# Editing a nanobody against a helical patch of ENPP4

An aspartate juts from a helix of the target, human ENPP4 (UniProt Q9Y6X5), and in the starting model a nanobody loop cupped it with backbone hydrogen bonds. Every structure and binding outcome here was predicted by computer, not measured.

Target sequence: LPPKLLLVSFDGFRADYLKNYEFPHLQNFIKEGVLVEHVKNVFITKTFPNHYSIVTGLYEESHGIVANSMYDAVTKKHFSDSNDKDPFWWNEAVPIWVTNQLQENRSSAAAMWPGTDVPIHDTISSYFMNYNSSVSFEERLNNITMWLNNSNPPVTFATLYWEEPDASGHKYGPEDKENMSRVLKKIDDLIGDLVQRLKMLGLWENLNVIITSDHGMTQCSQDRLINLDSCIDHSYYTLIDLSPVAAILPKINRTEVYNKLKNCSPHMNVYLKEDIPNRFYYQHNDRIQPIILVADEGWTIVLNESSQKLGDHGYDNSLPSMHPFLAAHGPAFHKGYKHSTINIVDIYPMMCHILGLKPHPNNGTFGHTKCLLVDQWCI

Starting nanobody: EVQLVESGGGVVQPGRSLRLSCAASGFTVSSNWMGWVRQAPGKGLEWIGDIYSGGSRFYNPSLKSLVTISRDDSTNTLYLQMNSLRAEDTAIYYCATGKDYYSYAFDIWGKGTLVTVSS

The two are predicted to dock like this:
């Protein structure tokens, strides 16, 4: 039988939630599989870029999804979470579901993973859901398991995406123990349902399952605002994205805009594109704007004096609060093994290995994940 | 001791609705998956649907538009709502669960409740 893989993301699941809250179902999943305690994600630590990095193994500058809000100056196209369907944005890379779909006698399926309802290189998974945040987890689970169980050619790669705990992390902040405990308990219950459904359908023994996330979450406060309007007039620039990484397209001389911004706040770094730190791998794409502003952890860039967010992400990817985890179970994985850290781009070549796919050129290192796999020597 | 007791069966006219109850004791209805199964006269067992501990529900595709499974943790009760009943829905209706969370077989059954759909 061909190897099968289900990749699951719970958006905004910060790595240290595992230590700070109770997860009986997830802990049982981990006990019989593997855990990577920290996944170092890509900068900027936002949803669309990191989900695409998982499935392409590429840094954002290479795969072209450089933020949740983007502008392309040549085509004059705009990208946002409500305007994300143009293949133009996605075609700078080949995600694993496309590579898998194109294999003889295989297909791919997707339940809401970012980009899976877009034809990329004229290819879309044989089974997919159009994105709709109102669709329940149980409906997403029912569709993905039905497709894994009853498809010809067989579905060998499937994705499943859920918006929590990200949505609640923004609403309450990660420091709200009462609300986050309730939210995380519900997520653990859903993980339990996932595992139980796979067992009931007879899929569990021969399916590899990865449960991961795109980023974490940090606490915000009305006491930590950076008021951009107090530093620069709106007429001098076009705002492409605001917080915590602002993307600034100057309308006047770039140096003049930079000079107005550079001393705006001691809690914000202002970079000309060529001066963005090399460790971010966030420079070599036309979708990255000429000036970016990077707020310190927990600070919010605003145009007025208020913000409704109590938690946010997008900050420097060296921050532990921005890191998710990875857990996995299945025939390809060891049982009861814990690993401290991998890079999020390392997930792609590992998945290609499990599926017997030739990876496209990427930024991942297979050696970083080989200790998770039963068919590899871990030295 | 784990027990499941169904109720709410009886004679009902075609086209009407009926709600069956399954009172559980010896465990919490949300601590395990639970399901409904029926057996029409002279027929084999037919799976209706399940509800999992996390609340996810799964149904027999042929019955999906006609039934709804729910539970109430405060009364420790599982429900089956059936709509637009037809003569072929005449059956003994059982609730069932596994012996523990990791079981995927119906190990523990109620006594059943008879539903007769007749004009």
């Amino acid at each position: 039988l061909p190897p099968k893989l289900l990749l699951v993301s719970f958006d905004g699941f910060r790595a240290d939630y595992l230590k700070n809250y109770e997860f009986p179902h997830l802990q049982n999943f981990i006990k019989e599989g593997v855990l990577v305690e920290h996944v170092k994600n890509v900068f900027i630590t936002k949803t669309f870029p990191n989900h695409y990095s998982i499935v392409t193994g590429l840094y954002e500058e290479s795969h072209g999804i450089v933020a949740n809000s983007m502008y392309d100056a040549v085509t004059k196209k705009h990208f946002s979470d409500s305007n994300d369907k143009d293949p133009f944005w996605w075609n700078e890379a080949v995600p694993i579901w496309v590579t898998n779909q194109l294999q003889e006698n295989r297909s791919s399926a997707a339940a809401m993973w970012p980009g899976t309802d877009v034809p990329i290189h004229d290819t879309i998974s044989s089974y997919f859901m159009n994105y709709n945040s109102s669709v329940s987890f149980e409906e997403r689970l029912n569709n993905i398991t039905m497709w894994l169980n009853n498809s010809n050619p067989p579905v060998t790669f499937a994705t499943l995406y859920w918006e929590e705990p990200d949505a609640s992390g923004h609403k309450y902040g990660p420091e709200d123990k009462e609300n986050m405990s309730r939210v995380l308990k519900k997520i653990d219950d859903l993980i339990g349902d996932l595992v139980q459904r796979l067992k009931m359908l007879g899929l569990w023994e021969n399916l590899n399952v990865i449960i991961t996330s795109d980023h974490g979450m940090t606490q915000c406060s009305q006491d930590r605002l950076i008021n951009l309007d107090s530093c620069i007039d709106h007429s001098y620039y076009t705002l492409i994205d605001l917080s915590p990484v602002a993307a600034i397209l100057p309308k006047i001389n770039r140096t003049e805009v930079y000079n107005k911004l550079k001393n705006c706040s001691p809690h914000m770094n202002v970079y000309l594109k060529e001066d963005i730190p090399n460790r971010f791998y966030y420079q070599h794409n036309d979708r990255i704007q000429p000036i970016i502003l990077v707020a310190d952890e927990g600070w919010t860039i605003v145009l007025n004096e208020s913000s409704q967010k109590l938690g946010d992400h997008g900050y420097d990817n060296s921050l532990p609060s921005m890191h998710p985890f990875l857990a996995a179970h299945g025939p390809a994985f060891h049982k009861g093994y814990k690993h401290s850290t991998i890079n999020i781009v390392d997930i792609y070549p590992m998945m290609c290995h499990i599926l017997g796919l030739k990876p496209h050129p990427n930024n991942g290192t297979f050696g970083h994940t080989k200790c998770l796999l039963v068919d590899q020597w871990c030295i | 001791e784990v027990q499941l007791v169904e109720s709410g069966g009886g004679v009902v006219q075609p086209g009407r609705s009926l709600r069956l109850s399954c009172a559980a004791s010896g465990f919490t209805v949300s601590s395990n998956w639970m399901g409904w199964v029926r057996q029409a006269p002279g027929k084999g067992l037919e799976w209706i649907g399940d509800i999992y501990s996390g609340g996810s529900r799964f149904y027999n595709p042929s019955l999906k538009s006609l039934v709804t499974i729910s539970r109430d943790d405060s009364t420790n009760t599982l429900y089956l709502q059936m709509n637009s009943l037809r003569a072929e829905d005449t059956a003994i209706y059982y609730c069932a669960t596994g012996k523990d969370y990791y079981s995927y077989a119906f190990d523990i059954w109620g006594k059943g409740t008879l539903v007769t759909v007749s004009s």

Numbering runs sequentially along each chain, without an antibody scheme. The aspartate was target D193, held by the binder's CDR2 loop, while CDR3 lay against target H25, N28, K199 and M200. A script chose the edits, applying each set to the best sequence so far, the working design.

## Candidate 1: Y101->S

Serine replaced binder Y101, which rested against target H25 and G192 and hydrogen-bonded to the G192 backbone. The candidate came out behind in the prediction and was dropped. It had no reliable pose, but serine was presumably too short to make tyrosine's contacts.

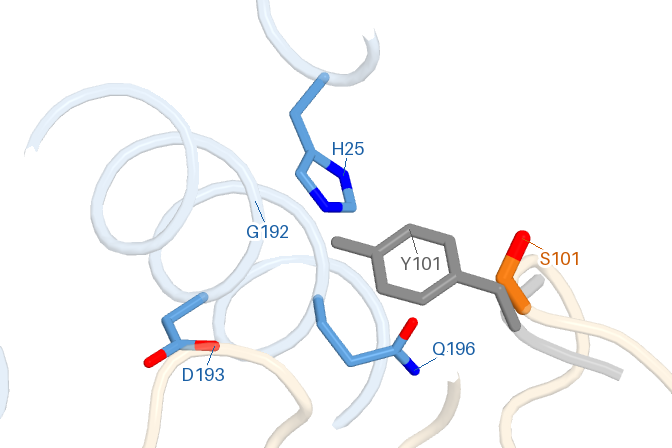
Y101->S beside target H25, G192, D193 and Q196, with the old side chain gray, the new one orange and target residues blue. Dashes in these pictures mark polar contacts in a single prediction; the text follows the consensus of the predictions, so the two can differ.

## Candidate 2: Y101->L

The same tyrosine, beside target H25 and G192, became leucine. This probably impaired predicted binding, so Y101 stayed. The binder's placement was again uncertain. Leucine offers hydrophobic bulk, but the site may prefer a ring with a hydroxyl.

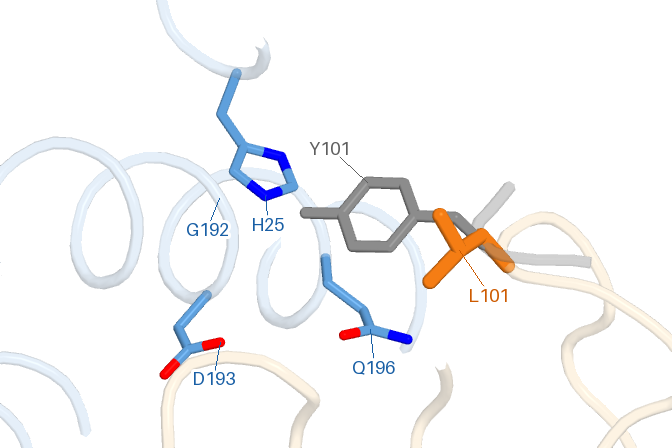
Y101->L beside target H25, G192, D193 and Q196.

## Candidate 3: Y102->E/Y104->I

Binder Y102 had leaned on target N28, and Y104 on target K199 and M200. Replacing both was predicted to improve binding, and this became the working design. E102 formed a salt bridge with K199, while I104 kept both contacts. Pairing the lysine's charge while covering nearby hydrophobic surface plausibly helped, though neither edit was tested alone.

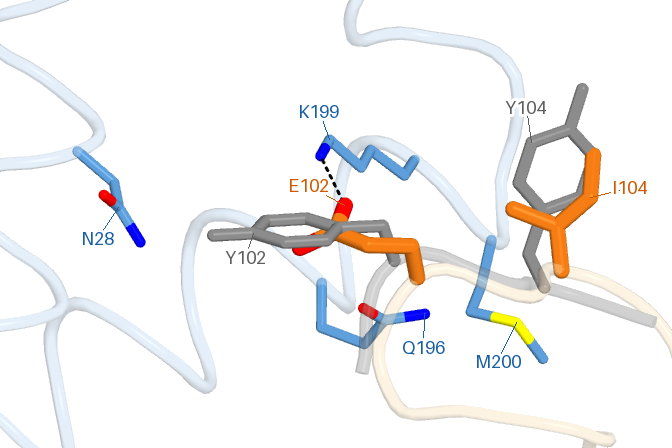
Y102->E/Y104->I with target N28, Q196, K199 and M200.

## Candidate 4: Y101->F/I104->L

These edits removed the binder hydroxyl bonded to target G192 and reshaped the side chain against target K199 and M200. The candidate probably fell behind in the prediction and was set aside. In a shifted pose, F101 met target Q196, L104 kept only M200, and binder W33 lost Q196. The missing hydrogen bond may have let the loop slide.

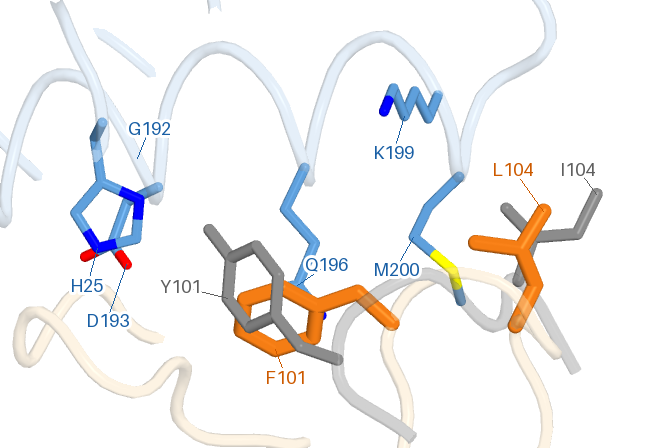
Y101->F/I104->L with target H25, G192, Q196, K199 and M200.

## Candidate 5: Y52->E/G55->V/I104->L

Binder Y52 lay against target D193, Q196 and R197, G55 bonded to D193 through its backbone, and I104 touched target K199 and M200. Changing all three was predicted to impair binding severely, and the edits were discarded. No dependable pose emerged. Glutamate may have repelled D193, or valine may have strained the glycine-rich turn.

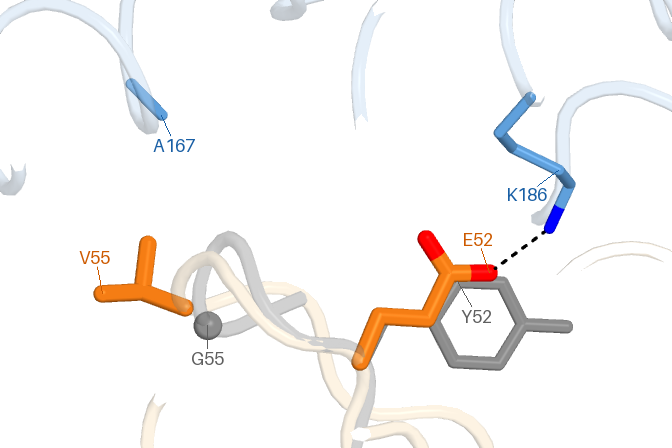
Y52->E/G55->V near target A167 and K186, with the old binder overlaid on the new pose.

## Candidate 6: E102->Y/I104->L/F106->Y

Binder E102 paired with target K199, I104 touched K199 and M200, and F106 had no lasting target contact. This combination probably came out behind in the prediction and was not kept. Y102 hydrogen-bonded to target H25 and N28, L104 preserved the packing, and Y106 remained unengaged. The new bonds perhaps failed to repay the lost salt bridge.

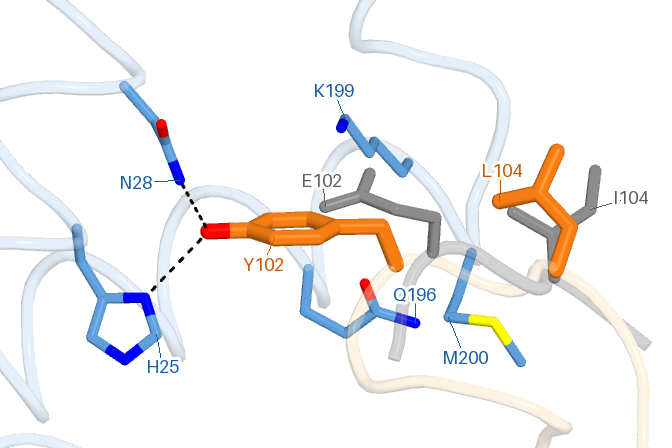
E102->Y/I104->L with target H25, N28, Q196, K199 and M200.

## Candidate 7: E102->Y/S103->P/I104->L

The same two edits facing target K199 and M200 came with a proline at binder S103, which only grazed target Q196 and M200. The prediction put this candidate far behind, leaving the working design unchanged. It could not be placed with confidence. Since candidate 6 had kept a pose, suspicion fell on proline, which restricts the backbone and removes its hydrogen-bond donor.

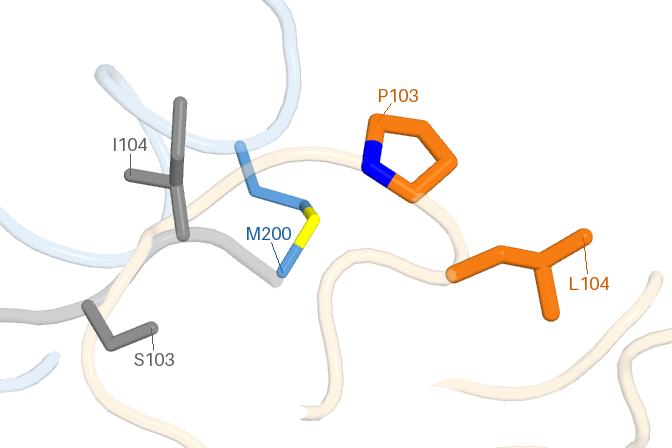
S103->P/I104->L near target M200, with the old binder overlaid on the new pose.

## Candidate 8: G98->P/E102->Y/I104->L

Here proline replaced binder G98, which had no regular target partner, alongside the same edits facing target K199 and M200. Predicted binding improved slightly, and all three entered the working design.

Y102 hydrogen-bonded to target H25 and nestled against V195, Q196 and K199, while L104 kept the old contacts. Binder S53 gained a backbone bond to target D193, though Y52 lost its bond to target R197. P98 stayed off the target, so any contribution probably came from stiffening CDR3.

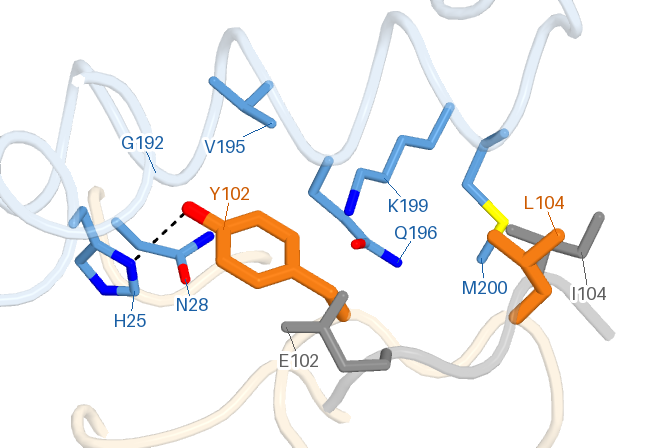
E102->Y/I104->L with target H25, V195, Q196, K199 and M200.

## Candidate 9: S53->V/P98->G

Valine replaced binder S53, whose backbone bonded to target D193, and the noncontacting P98 reverted to glycine. A large loss of binding was predicted, so neither edit survived. There was no trustworthy pose to explain it. Valine branches next to the backbone and may have distorted the turn, while glycine may have loosened CDR3.

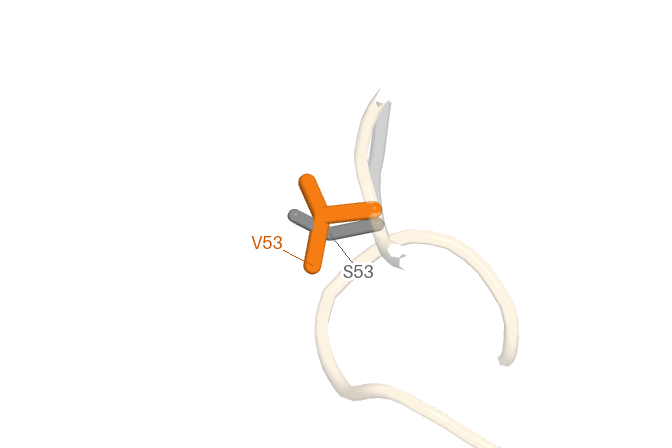
S53->V, with the old binder overlaid on the new pose.

## Candidate 10: P98->G/L104->R

The same reversion accompanied an arginine at binder L104, which sat against target K199 and M200. This pair came out behind in the prediction and was dropped. R104 retained only M200, and binder Y102 traded its bond to target H25 for one to N28. A positive charge beside K199 was a plausible cost, as was losing the proline.

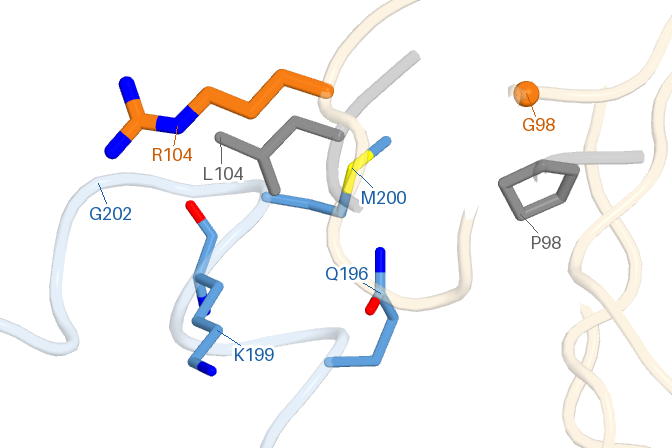
P98->G/L104->R with target Q196, K199, M200 and G202.

## Candidate 11: S53->Y/Y102->D/L104->I

Binder S53 offered just its backbone bond to target D193, Y102 spanned target H25, V195, Q196 and K199, and L104 touched K199 and M200. The candidate came out ahead in the prediction and became the working design.

Y53 kept the backbone bond, spread across target H25, D189, G192 and Q196, and hydrogen-bonded to Q196. Binder Y101 left G192 and bonded to target H25 and N28. D102 restored the salt bridge to K199, and I104 maintained the packing. Broader coverage and charge pairing may both have contributed.

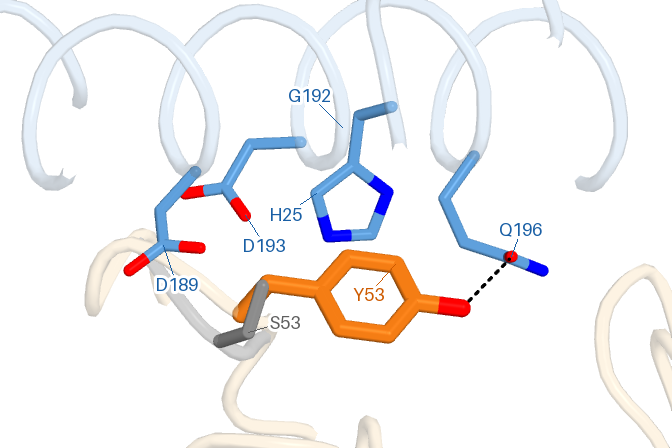
S53->Y with target H25, D189, G192, D193 and Q196.

## Candidate 12: Y53->R/F58->Q

Two binder rings were replaced: Y53, lying across target H25, D189, G192 and Q196, and F58, against target L141, N142 and R197. Predicted binding suffered heavily, so both rings stayed. The pose moved, with R53 forming a salt bridge to target D193 and Q58 holding only N142. Binder Y52 and G54 lost contacts with D193. The new charge pair apparently could not replace the aromatic packing.

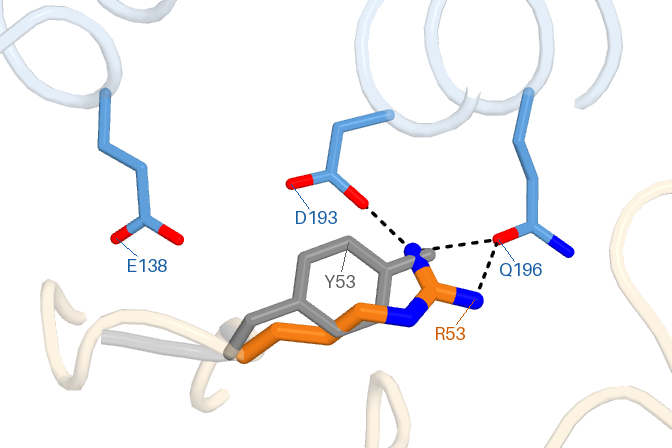
Y53->R near target E138, D193 and Q196, with the old binder overlaid on the new pose.

## Candidate 13: G35->S/T97->K/D102->Q

Binder G35 and T97 made no persistent target contact, whereas D102 paired with target K199. These edits landed far behind in the prediction and were rejected. Q102 merely brushed target M200, and binder Y101 lost target H25. Removing the salt bridge likely mattered, although S35 and K97, still off the interface, could have altered how the loops sat.

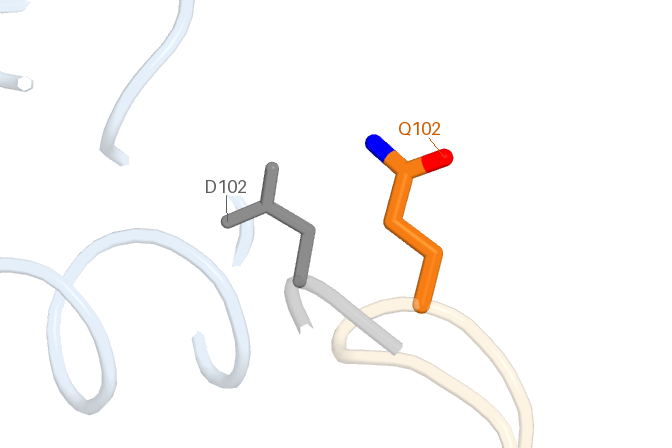
D102->Q, with the old binder overlaid on the new pose.

## Candidate 14: W33->F

Phenylalanine replaced binder W33, the CDR1 residue resting on target Q196 and M200. Predicted binding was essentially unchanged, and the working design kept W33. F33 touched the same two residues, suggesting that a smaller ring sufficed.

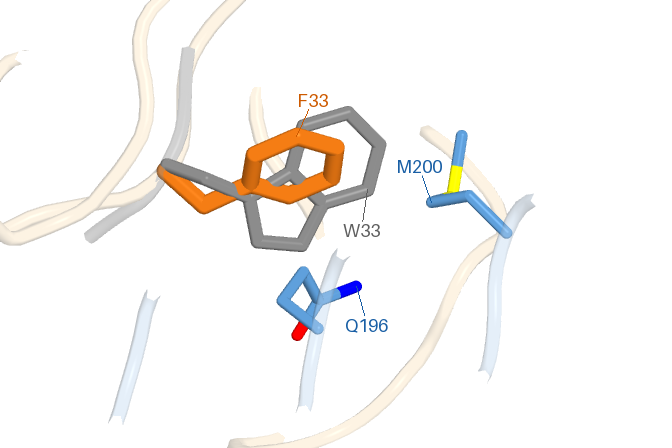
W33->F with target Q196 and M200.

## What the predictions favor

Candidate 11 was the best overall, differing from the start by S53->Y/G98->P/Y102->D/Y104->I. It finished far ahead of the starting nanobody in the prediction, with an interface modelled at moderate confidence.

Final nanobody: EVQLVESGGGVVQPGRSLRLSCAASGFTVSSNWMGWVRQAPGKGLEWIGDIYYGGSRFYNPSLKSLVTISRDDSTNTLYLQMNSLRAEDTAIYYCATPKDYDSIAFDIWGKGTLVTVSS

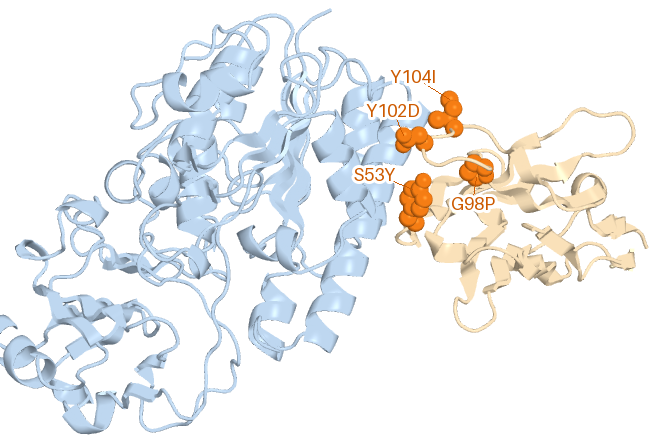
The final complex, with the target pale blue, the binder pale orange and side chains that differ from the start as orange spheres.

The predictions favor a binder whose residues 53 to 56 hold target D193 through their backbone, with aromatic side chains at 52, 53 and 58 covering the helices. Binder R57, never edited, paired with target E138. At binder 33, either tryptophan or phenylalanine served.

In CDR3, they favor tyrosine at 101 beside target H25, an acid at 102 facing target K199, and an aliphatic side chain at 104 against K199 and M200, possibly supported by proline at 98.

They disfavor serine at binder 101, and probably leucine and phenylalanine too. Other binder choices to avoid, though tested only in combination, are an acid at 52, valine at 53 or 55, arginine at 53 or 104, glutamine at 58 or 102, and proline at 103.